Side-chain replacements in a minibinder against a putative dehydratase

The target is a putative (3R)-hydroxymyristoyl-acyl-carrier-protein dehydratase from Pseudomonadota.

Target sequence: MPLDRDWIAQRIPHAGAMCLLDRVLTWDAGRLRCVAVSHLSPGNPLRAGGRLSVVCGIEYAAQATAVHGALRSAGEGEAPRSGFLVSVRDVEFHVRRLDTLDGDLVVEVECLTGDGNDALYRFRLLAADGRELLTGRLAVRLDAEAGEGGVKP

Starting minibinder, the first baseline: MKVKTYEDKDGNQLIVVLDDDDKLIASAYISKSGHIHVNHDDDGKVLLPEEPDKPKYVTLDELEKYGFKEI

Predicted structure:
């Protein structure tokens, strides 16, 4: 059963056009590889001035970590947990825009450390031909209560 | 292409992308709640989201006045 956009949208707090990922290709306890096609959409909500800047790739990576977290929680028999981006470190960019790419955008995340409510990921976004577009690290915080990103009131 | 990362006292982050001549290409403001606000304006200014007492668009030289430290 494919982990497609509908599955992803049900597992992360980003609805509609803000669900940037299209499907999961592979995953295990330590990593996830997925693809997006939303960088080609004029309706992408992160576009500014009609362009999708490479810095928007950070949001793609953040969503991929949320998907990986959801998959890990389900595999361990735990309740789903929402999460939010805490910090970004060591970011490198090799292109200026994502909307000028041909083909799918590949998003890879690898969990470097993770306990309880916190996880540190390394991320890479790749063009369809394997060229690196941006790399970096994300720290995310997981909330044990389902259905809401960030801290509940 | 060069990247500078800043953080303020509240945990908000700013990612700034410069070309090799230090000209601003784009910026991403990441709020402490994880929301991203992007600007790739060619006017040489970064976007700081609206706050009651701070301007929305500032130069890199002004970032320290708004509490951002390079990290």
């Amino acid at each position: 059963m494919p982990l497609d956009r509908d599955w992803i949208a049900q597992r992360i707090p980003h609805a509609g056009a803000m669900c940037l990922l299209d499907r999961v290709l592979t995953w295990d306890a330590g990593r996830l590889r997925c693809v997006a096609v939303s960088h080609l959409s004029p309706g992408n909500p992160l576009r500014a001035g009609g362009r999708l800047s490479v810095v928007c790739g950070i949001e793609y990576a953040a969503q991929a970590t949320a998907v990986h977290g959801a998959l890990r929680s389900a595999g361990e028999g735990e309740a789903p947990r929402s999460g939010f981006l805490v910090s970004v470190r060591d970011v490198e960019f090799h292109v200026r825009r994502l909307d000028t790419l041909d083909g799918d955008l590949v998003v890879e995340v690898e969990c470097l450390t993770g306990d309880g409510n916190d996880a540190l990921y390394r991320f890479r976004l790749l063009a369809a031909d394997g060229r690196e577009l941006l790399t970096g690290r994300l720290a995310v915080r997981l909330d044990a209560e389902a259905g809401e990103g960030g801290v509940k009131p | 292409m060069k990247v500078k990362t800043y953080e303020d006292k509240d945990g908000n982050q700013l990612i700034v992308v410069l070309d090799d001549d230090d000209k601003l290409i784009a910026s991403a403001y990441i709020s402490k709640s994880g929301h991203i606000h992007v600007n790739h304006d060619d006017d040489g200014k970064v976007l700081l989201p609206e706050e009651p007492d701070k301007p929305k668009y500032v130069t890199l030289d002004e970032l320290e006045k708004y509490g951002f430290k390079e990290i």

Every structure and binding outcome here is predicted by computation, not measured.

1. V17L gives a predicted gain over the starting design. On the binder's second strand, Val17 rests against target Phe93; Leu17 keeps that contact and also reaches target Val55. The longer side chain probably helps by bridging these hydrophobic residues. This variant becomes the baseline.

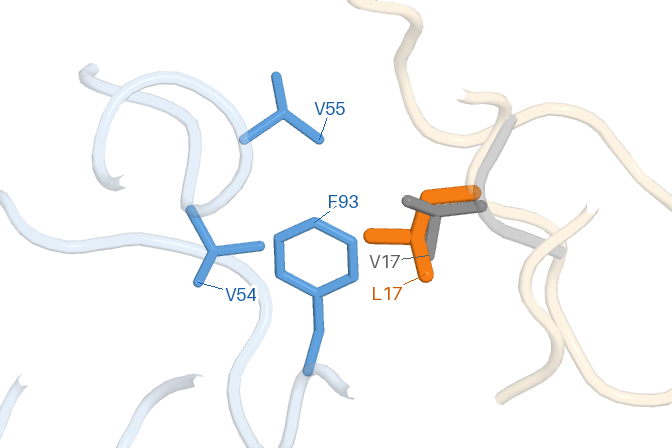
V17L, with the old side chain in gray, the new one in orange, and target Val54, Val55 and Phe93 in blue. Here and below, any dashes link polar atoms that lie close in one sampled model; the text counts only contacts that most of the models share.

2. H40G leaves predicted affinity about the same. The binder's loop residue His40 lies against target Ala48, Arg51 and Ser53, whereas glycine only grazes Ala48. The histidine's contacts therefore seem to bring little net benefit. The baseline is retained.

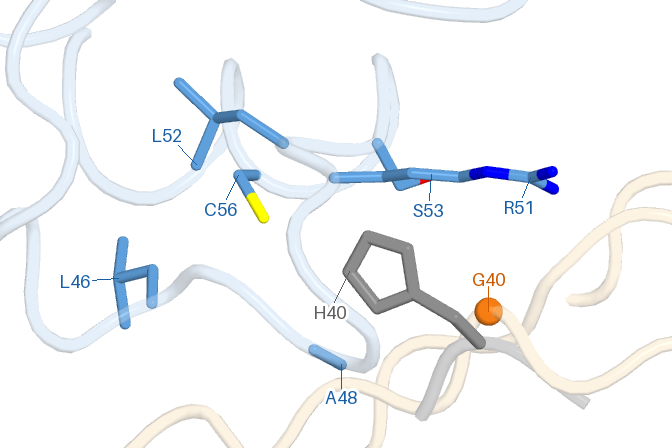
H40G beside target Ala48, Arg51 and Ser53.

3. L17V+K32R+I71M is predicted to bind more weakly and is discarded. Binder position 17 gives up target Val55, while position 32 still only brushes target Phe84. Target Arg89 loses both its contact with binder position 71 and its salt bridge to binder Glu7. Reversing the earlier gain probably contributes, and the changes around Arg89 may add to the cost.

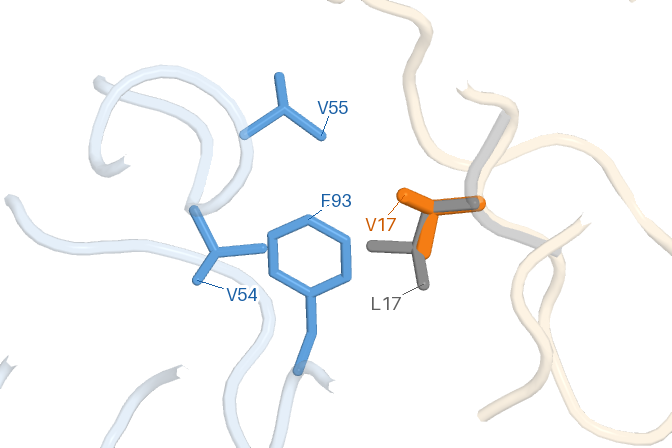
L17V beside target Val54, Val55 and Phe93.

4. V3T makes no appreciable difference to the prediction. Threonine resembles valine in shape, and this first-strand binder position stays against target Phe93, apparently tolerating a hydroxyl group. Binder Ile15 picks up target Val88 without evident benefit. The baseline keeps Val3.

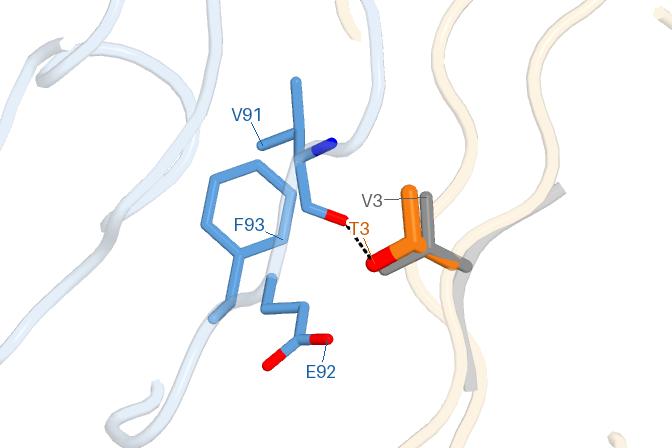
V3T near target Val91, Glu92 and Phe93.

5. For Q13N+K32M+V38T, predicted affinity is lower. Binder Asn13 adds hydrogen bonds to target Arg89 and the Val86 backbone, and binder Met32 remains peripheral. Binder Thr38 brings a polar group to target Val55 and Cys56. Although binder Ile15 gains packing, binder Ile30 loses target Val88, and binder Ile36 loses target Ile58 and Leu85. These hydrophobic losses may outweigh the new hydrogen bonds. The baseline stands.

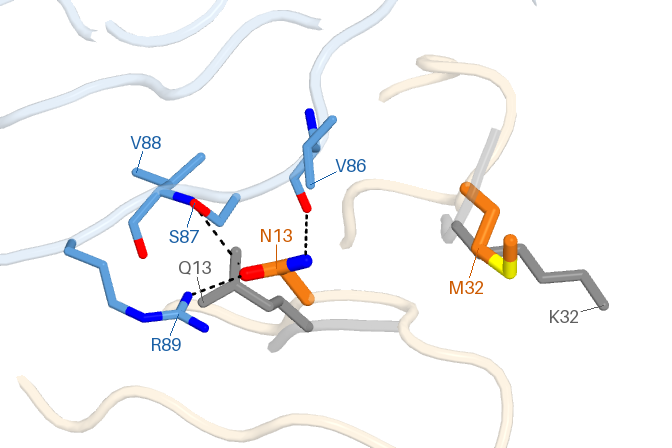
Q13N and K32M, shown with target Val86, Ser87, Val88 and Arg89.

6. V3T+V38P+H40G is favored by the calculation and becomes the baseline. Binder Thr3 now meets target Val91 and hydrogen bonds to its backbone. On the binder's fourth strand, Pro38 keeps target Cys56 but not Val55, and nearby Gly40 only skims target Ser53. Binder Gln13 gains hydrogen bonds to target Arg89 and the Val86 backbone, while binder Leu17 loses target Val55. V3T and H40G are each neutral alone, so the gain may come from proline or from the combination.

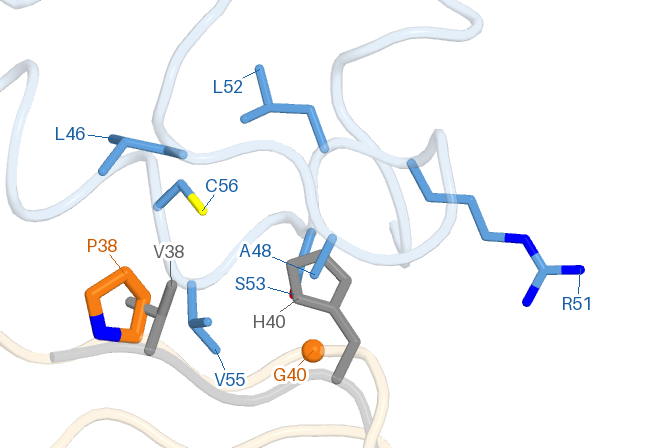
H40G and V38P near target Ala48, Ser53, Val55 and Cys56.

7. D19A+P38S+D41E brings a large predicted loss and is rejected. In the baseline, the binder's loop residues Asp19 and Asp41 lightly touch target Arg96 and Ala48, respectively, and its Pro38 sits against target Cys56. The variant cannot be placed reliably on the target, so its contacts are unknown. Exchanging a rigid, nonpolar proline for serine is one possible cause.

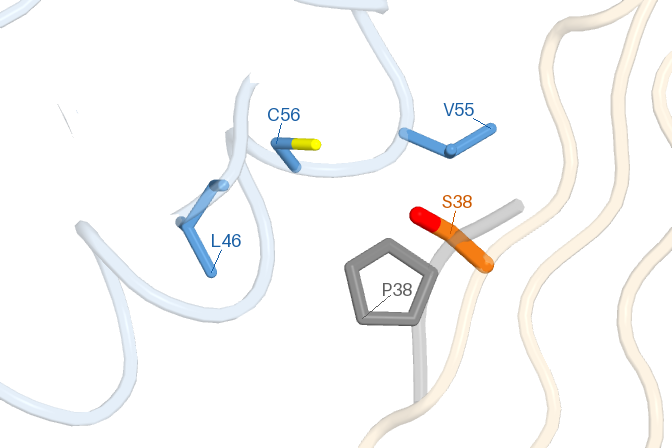
P38S, shown with target Leu46, Val55 and Cys56.

8. L17R+S33E+I36F is strongly disfavored by the calculation, which finds no dependable binding arrangement. In the baseline, binder Leu17 contacts target Phe93, binder Ile36 contacts target Ile58, Glu59 and Leu85, and binder Ser33 is peripheral. A charge at the first site or a bulky ring at the second could disrupt packing, but their effects cannot be separated. None is kept.

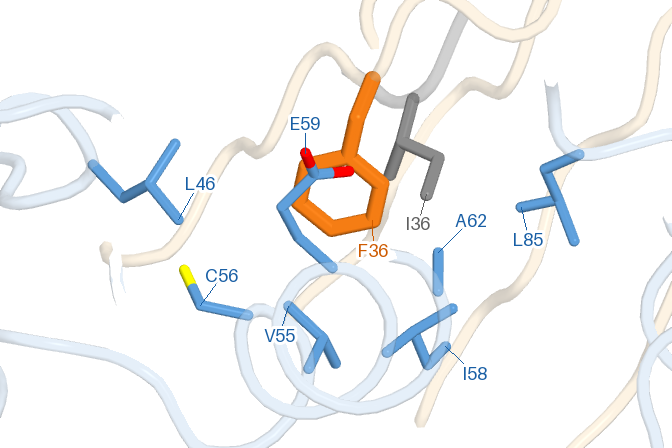
I36F, shown with target Ile58, Glu59, Ala62 and Leu85.

9. With Q13K+L17V+P38V, predicted affinity is much lower, and the baseline stays. No trustworthy complex emerges. Both valines occur in earlier designs that do dock, which casts suspicion on binder Lys13 without isolating it. Lysine cannot both donate and accept hydrogen bonds through its side chain as glutamine does, and it would bring positive charge toward target Arg89.

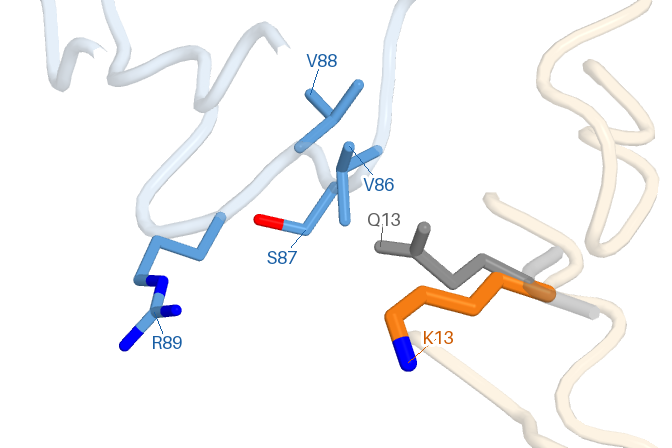
Q13K, shown with target Val86, Ser87, Val88 and Arg89.

10. A26H produces a large predicted loss. On the binder's third strand, Ala26 sits against target Val55. Histidine retains this contact and adds hydrogen bonds to target Ser53 and the Arg96 backbone. Elsewhere, however, binder Gln13 loses its bonds to target Val86 and Arg89, and binder Ile15 leaves target Val88. The larger ring seems to make local contacts at the expense of the wider fit, so alanine stays.

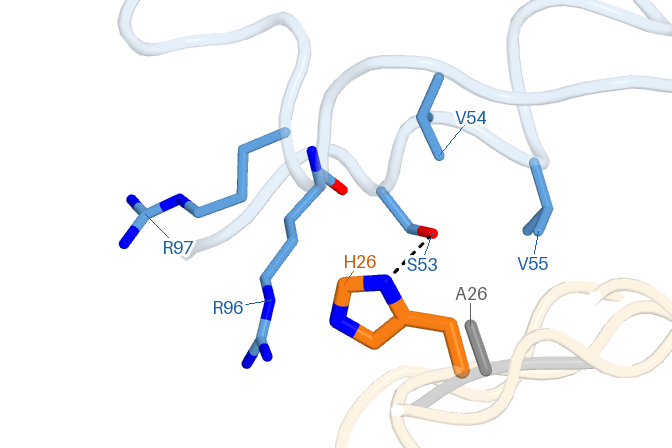
A26H among target Ser53, Val55 and Arg96.

11. Q13A+I15T+A28L is predicted to bind far more weakly and is dropped. On the binder's second strand, Ala13 forfeits the glutamine's hydrogen bonds, and Thr15 only grazes target Val88, where isoleucine covers Val88, Val91 and Phe93. Binder Leu28 reaches target Ile58, but binder Ile36 loses it. Stripping both polar and hydrophobic contacts from the second strand is a likely explanation.

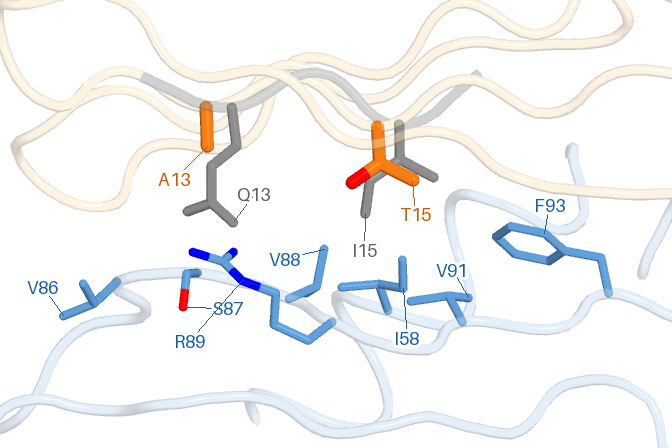
Q13A and I15T near target Val86, Val88, Arg89 and Phe93.

12. The calculation strongly disfavors L17I+G34D+H35P, leaving the baseline unchanged. Binder Ile17 touches target Val55 as well as Phe93, while binder positions 34 and 35 make little contact before or after. Binder Thr3 and Gln13 lose their bonds to the backbones of target Val91 and Val86, respectively. Removing a flexible glycine and placing proline next to it may distort the binder's fourth strand, with effects across the interface.

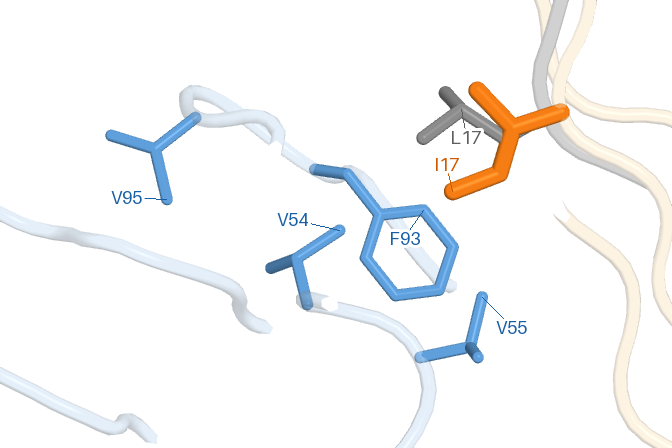
L17I beside target Val54, Val55, Phe93 and Val95.

13. L17M+I30W+I36M lowers predicted affinity sharply and is set aside. Binder Met17 extends to target Val54 and Arg96, binder Trp30 trades target Val88 for Ile58, and binder Met36 leaves target Ile58 and Leu85 for Leu46 and Cys56. The whole binder shifts, and its Gln13 loses the bonds to target Val86 and Arg89. Since all the replacements are hydrophobic, size and shape appear to be the difficulty.

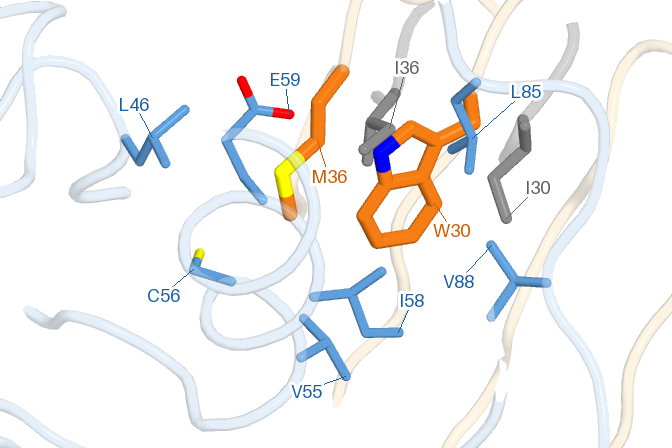
I36M and I30W among target Leu46, Cys56, Ile58, Leu85 and Val88.

14. D10K+N39Y+D41L is predicted to bind more tightly and becomes the baseline. In a binder loop, Leu41 settles against target Ala48, which aspartate scarcely reaches. Binder position 10 still has no stable contact, and Tyr39, like the asparagine it replaces, only brushes target Val55. Binder Thr3 loses target Phe93. The new nonpolar contact is a plausible source of the gain, although D41L is not tested alone.

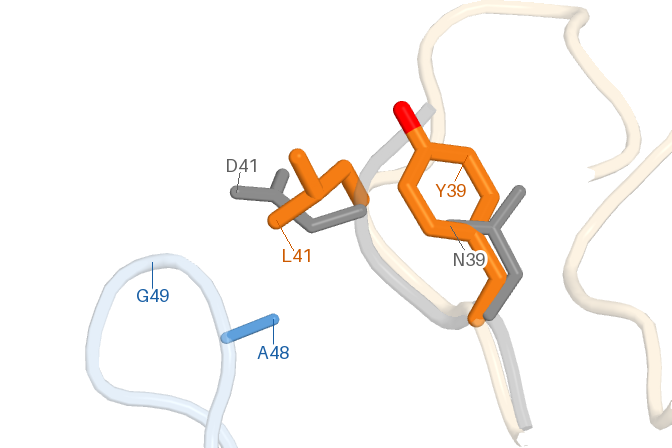
D41L and N39Y, shown with target Ala48 and Gly49.

15. S33Y is essentially neutral in the calculation. Binder Ser33 grazes target Phe84 from a loop, and tyrosine makes only glancing contact with Phe84 and Leu85. This edge position seems to have room for a ring without rewarding one. The baseline keeps serine.

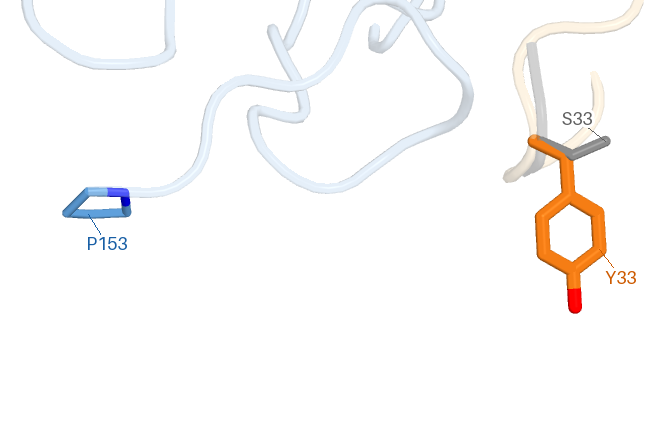
S33Y, shown with target Pro153.

16. I15V+I30V+L41P gives a predicted loss and is not adopted. Binder Val15 adds target Ile58 and Val91 to its contacts, binder Val30 keeps target Leu85 but loses Val88, and binder Pro41 still meets target Ala48. Shorter side chains may fill the interface less snugly, or proline may constrain the loop; the contacts do not settle the cause.

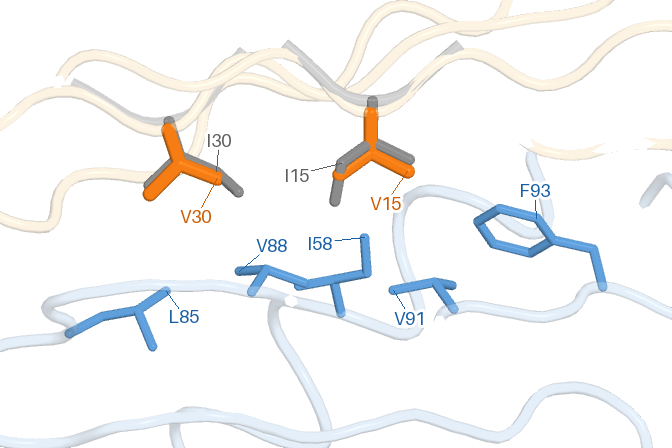
I15V and I30V among target Ile58, Leu85, Val88, Val91 and Phe93.

17. Predicted affinity is far lower for T3L+Y39V+I71Q, so the baseline holds. There is no reliable model of the bound variant. Leucine lacks the hydroxyl with which binder Thr3 can bond to the backbone of target Val91, whereas binder Tyr39 and Ile71 make only marginal contacts in the baseline. Position 3 is thus a reasonable suspect, though effects on the binder's fold remain possible.

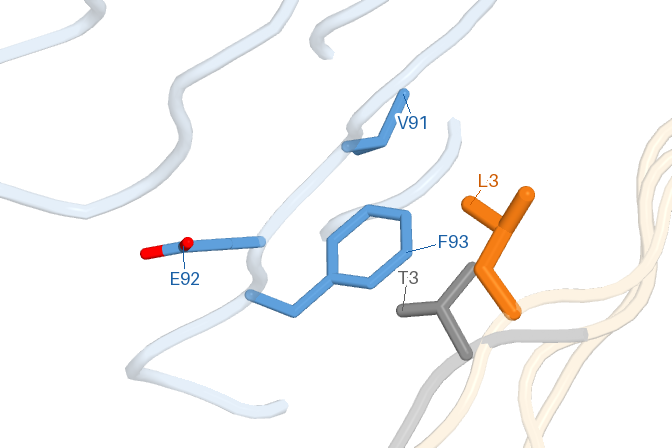
T3L, shown with target Val91, Glu92 and Phe93.

The best design overall is variant 14, which carries V3T+D10K+V17L+V38P+N39Y+H40G+D41L. It is predicted to bind much more tightly than the starting design, and its interface is modelled with confidence.

Final sequence: MKTKTYEDKKGNQLIVLLDDDDKLIASAYISKSGHIHPYGLDDGKVLLPEEPDKPKYVTLDELEKYGFKEI

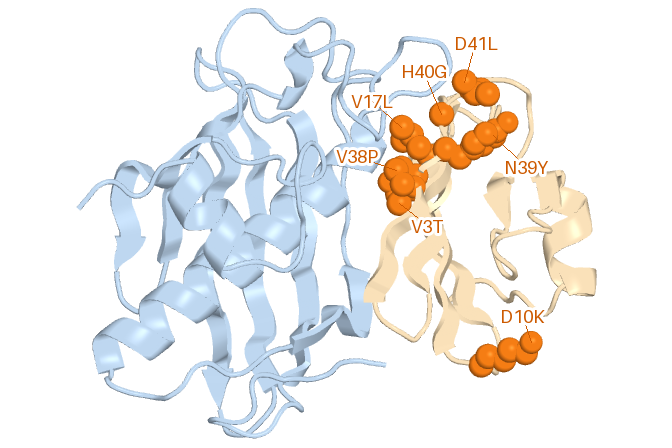
The final complex, with the target in pale blue, the binder in pale orange, and side chains that differ from the start as orange spheres.

Against this target, the predictions favor a hydrophobic face built from moderately sized side chains. Binder Met1, Ile15 and Leu17 gather at target Phe93, with leucine preferred to valine at 17. Binder Ile30 and Ile36 together cover target Ile58, Leu85 and Val88. Binder position 26, facing target Val55, favors small alanine over histidine. Binder Pro38 at target Val55 and Cys56, and binder Leu41 at target Ala48, extend this face, although each is supported only in combination.

The favored designs also offer neutral polar partners to the target's exposed backbone: binder Gln13 for target Val86 and Val88, and binder Thr3 for target Val91. Target Arg89 is met by a hydrogen bond from binder Gln13 and a salt bridge from binder Glu7.

The clearest thing to avoid in the binder is bulk at position 26. Combined replacements also argue, less directly, against replacing Gln13, placing charge at 17, shrinking the isoleucines at 15 and 30, or putting aromatic rings at 30 or 36. In these predictions, extra contacts do not make up for disturbing the fit along the target strand from Val86 to Arg89.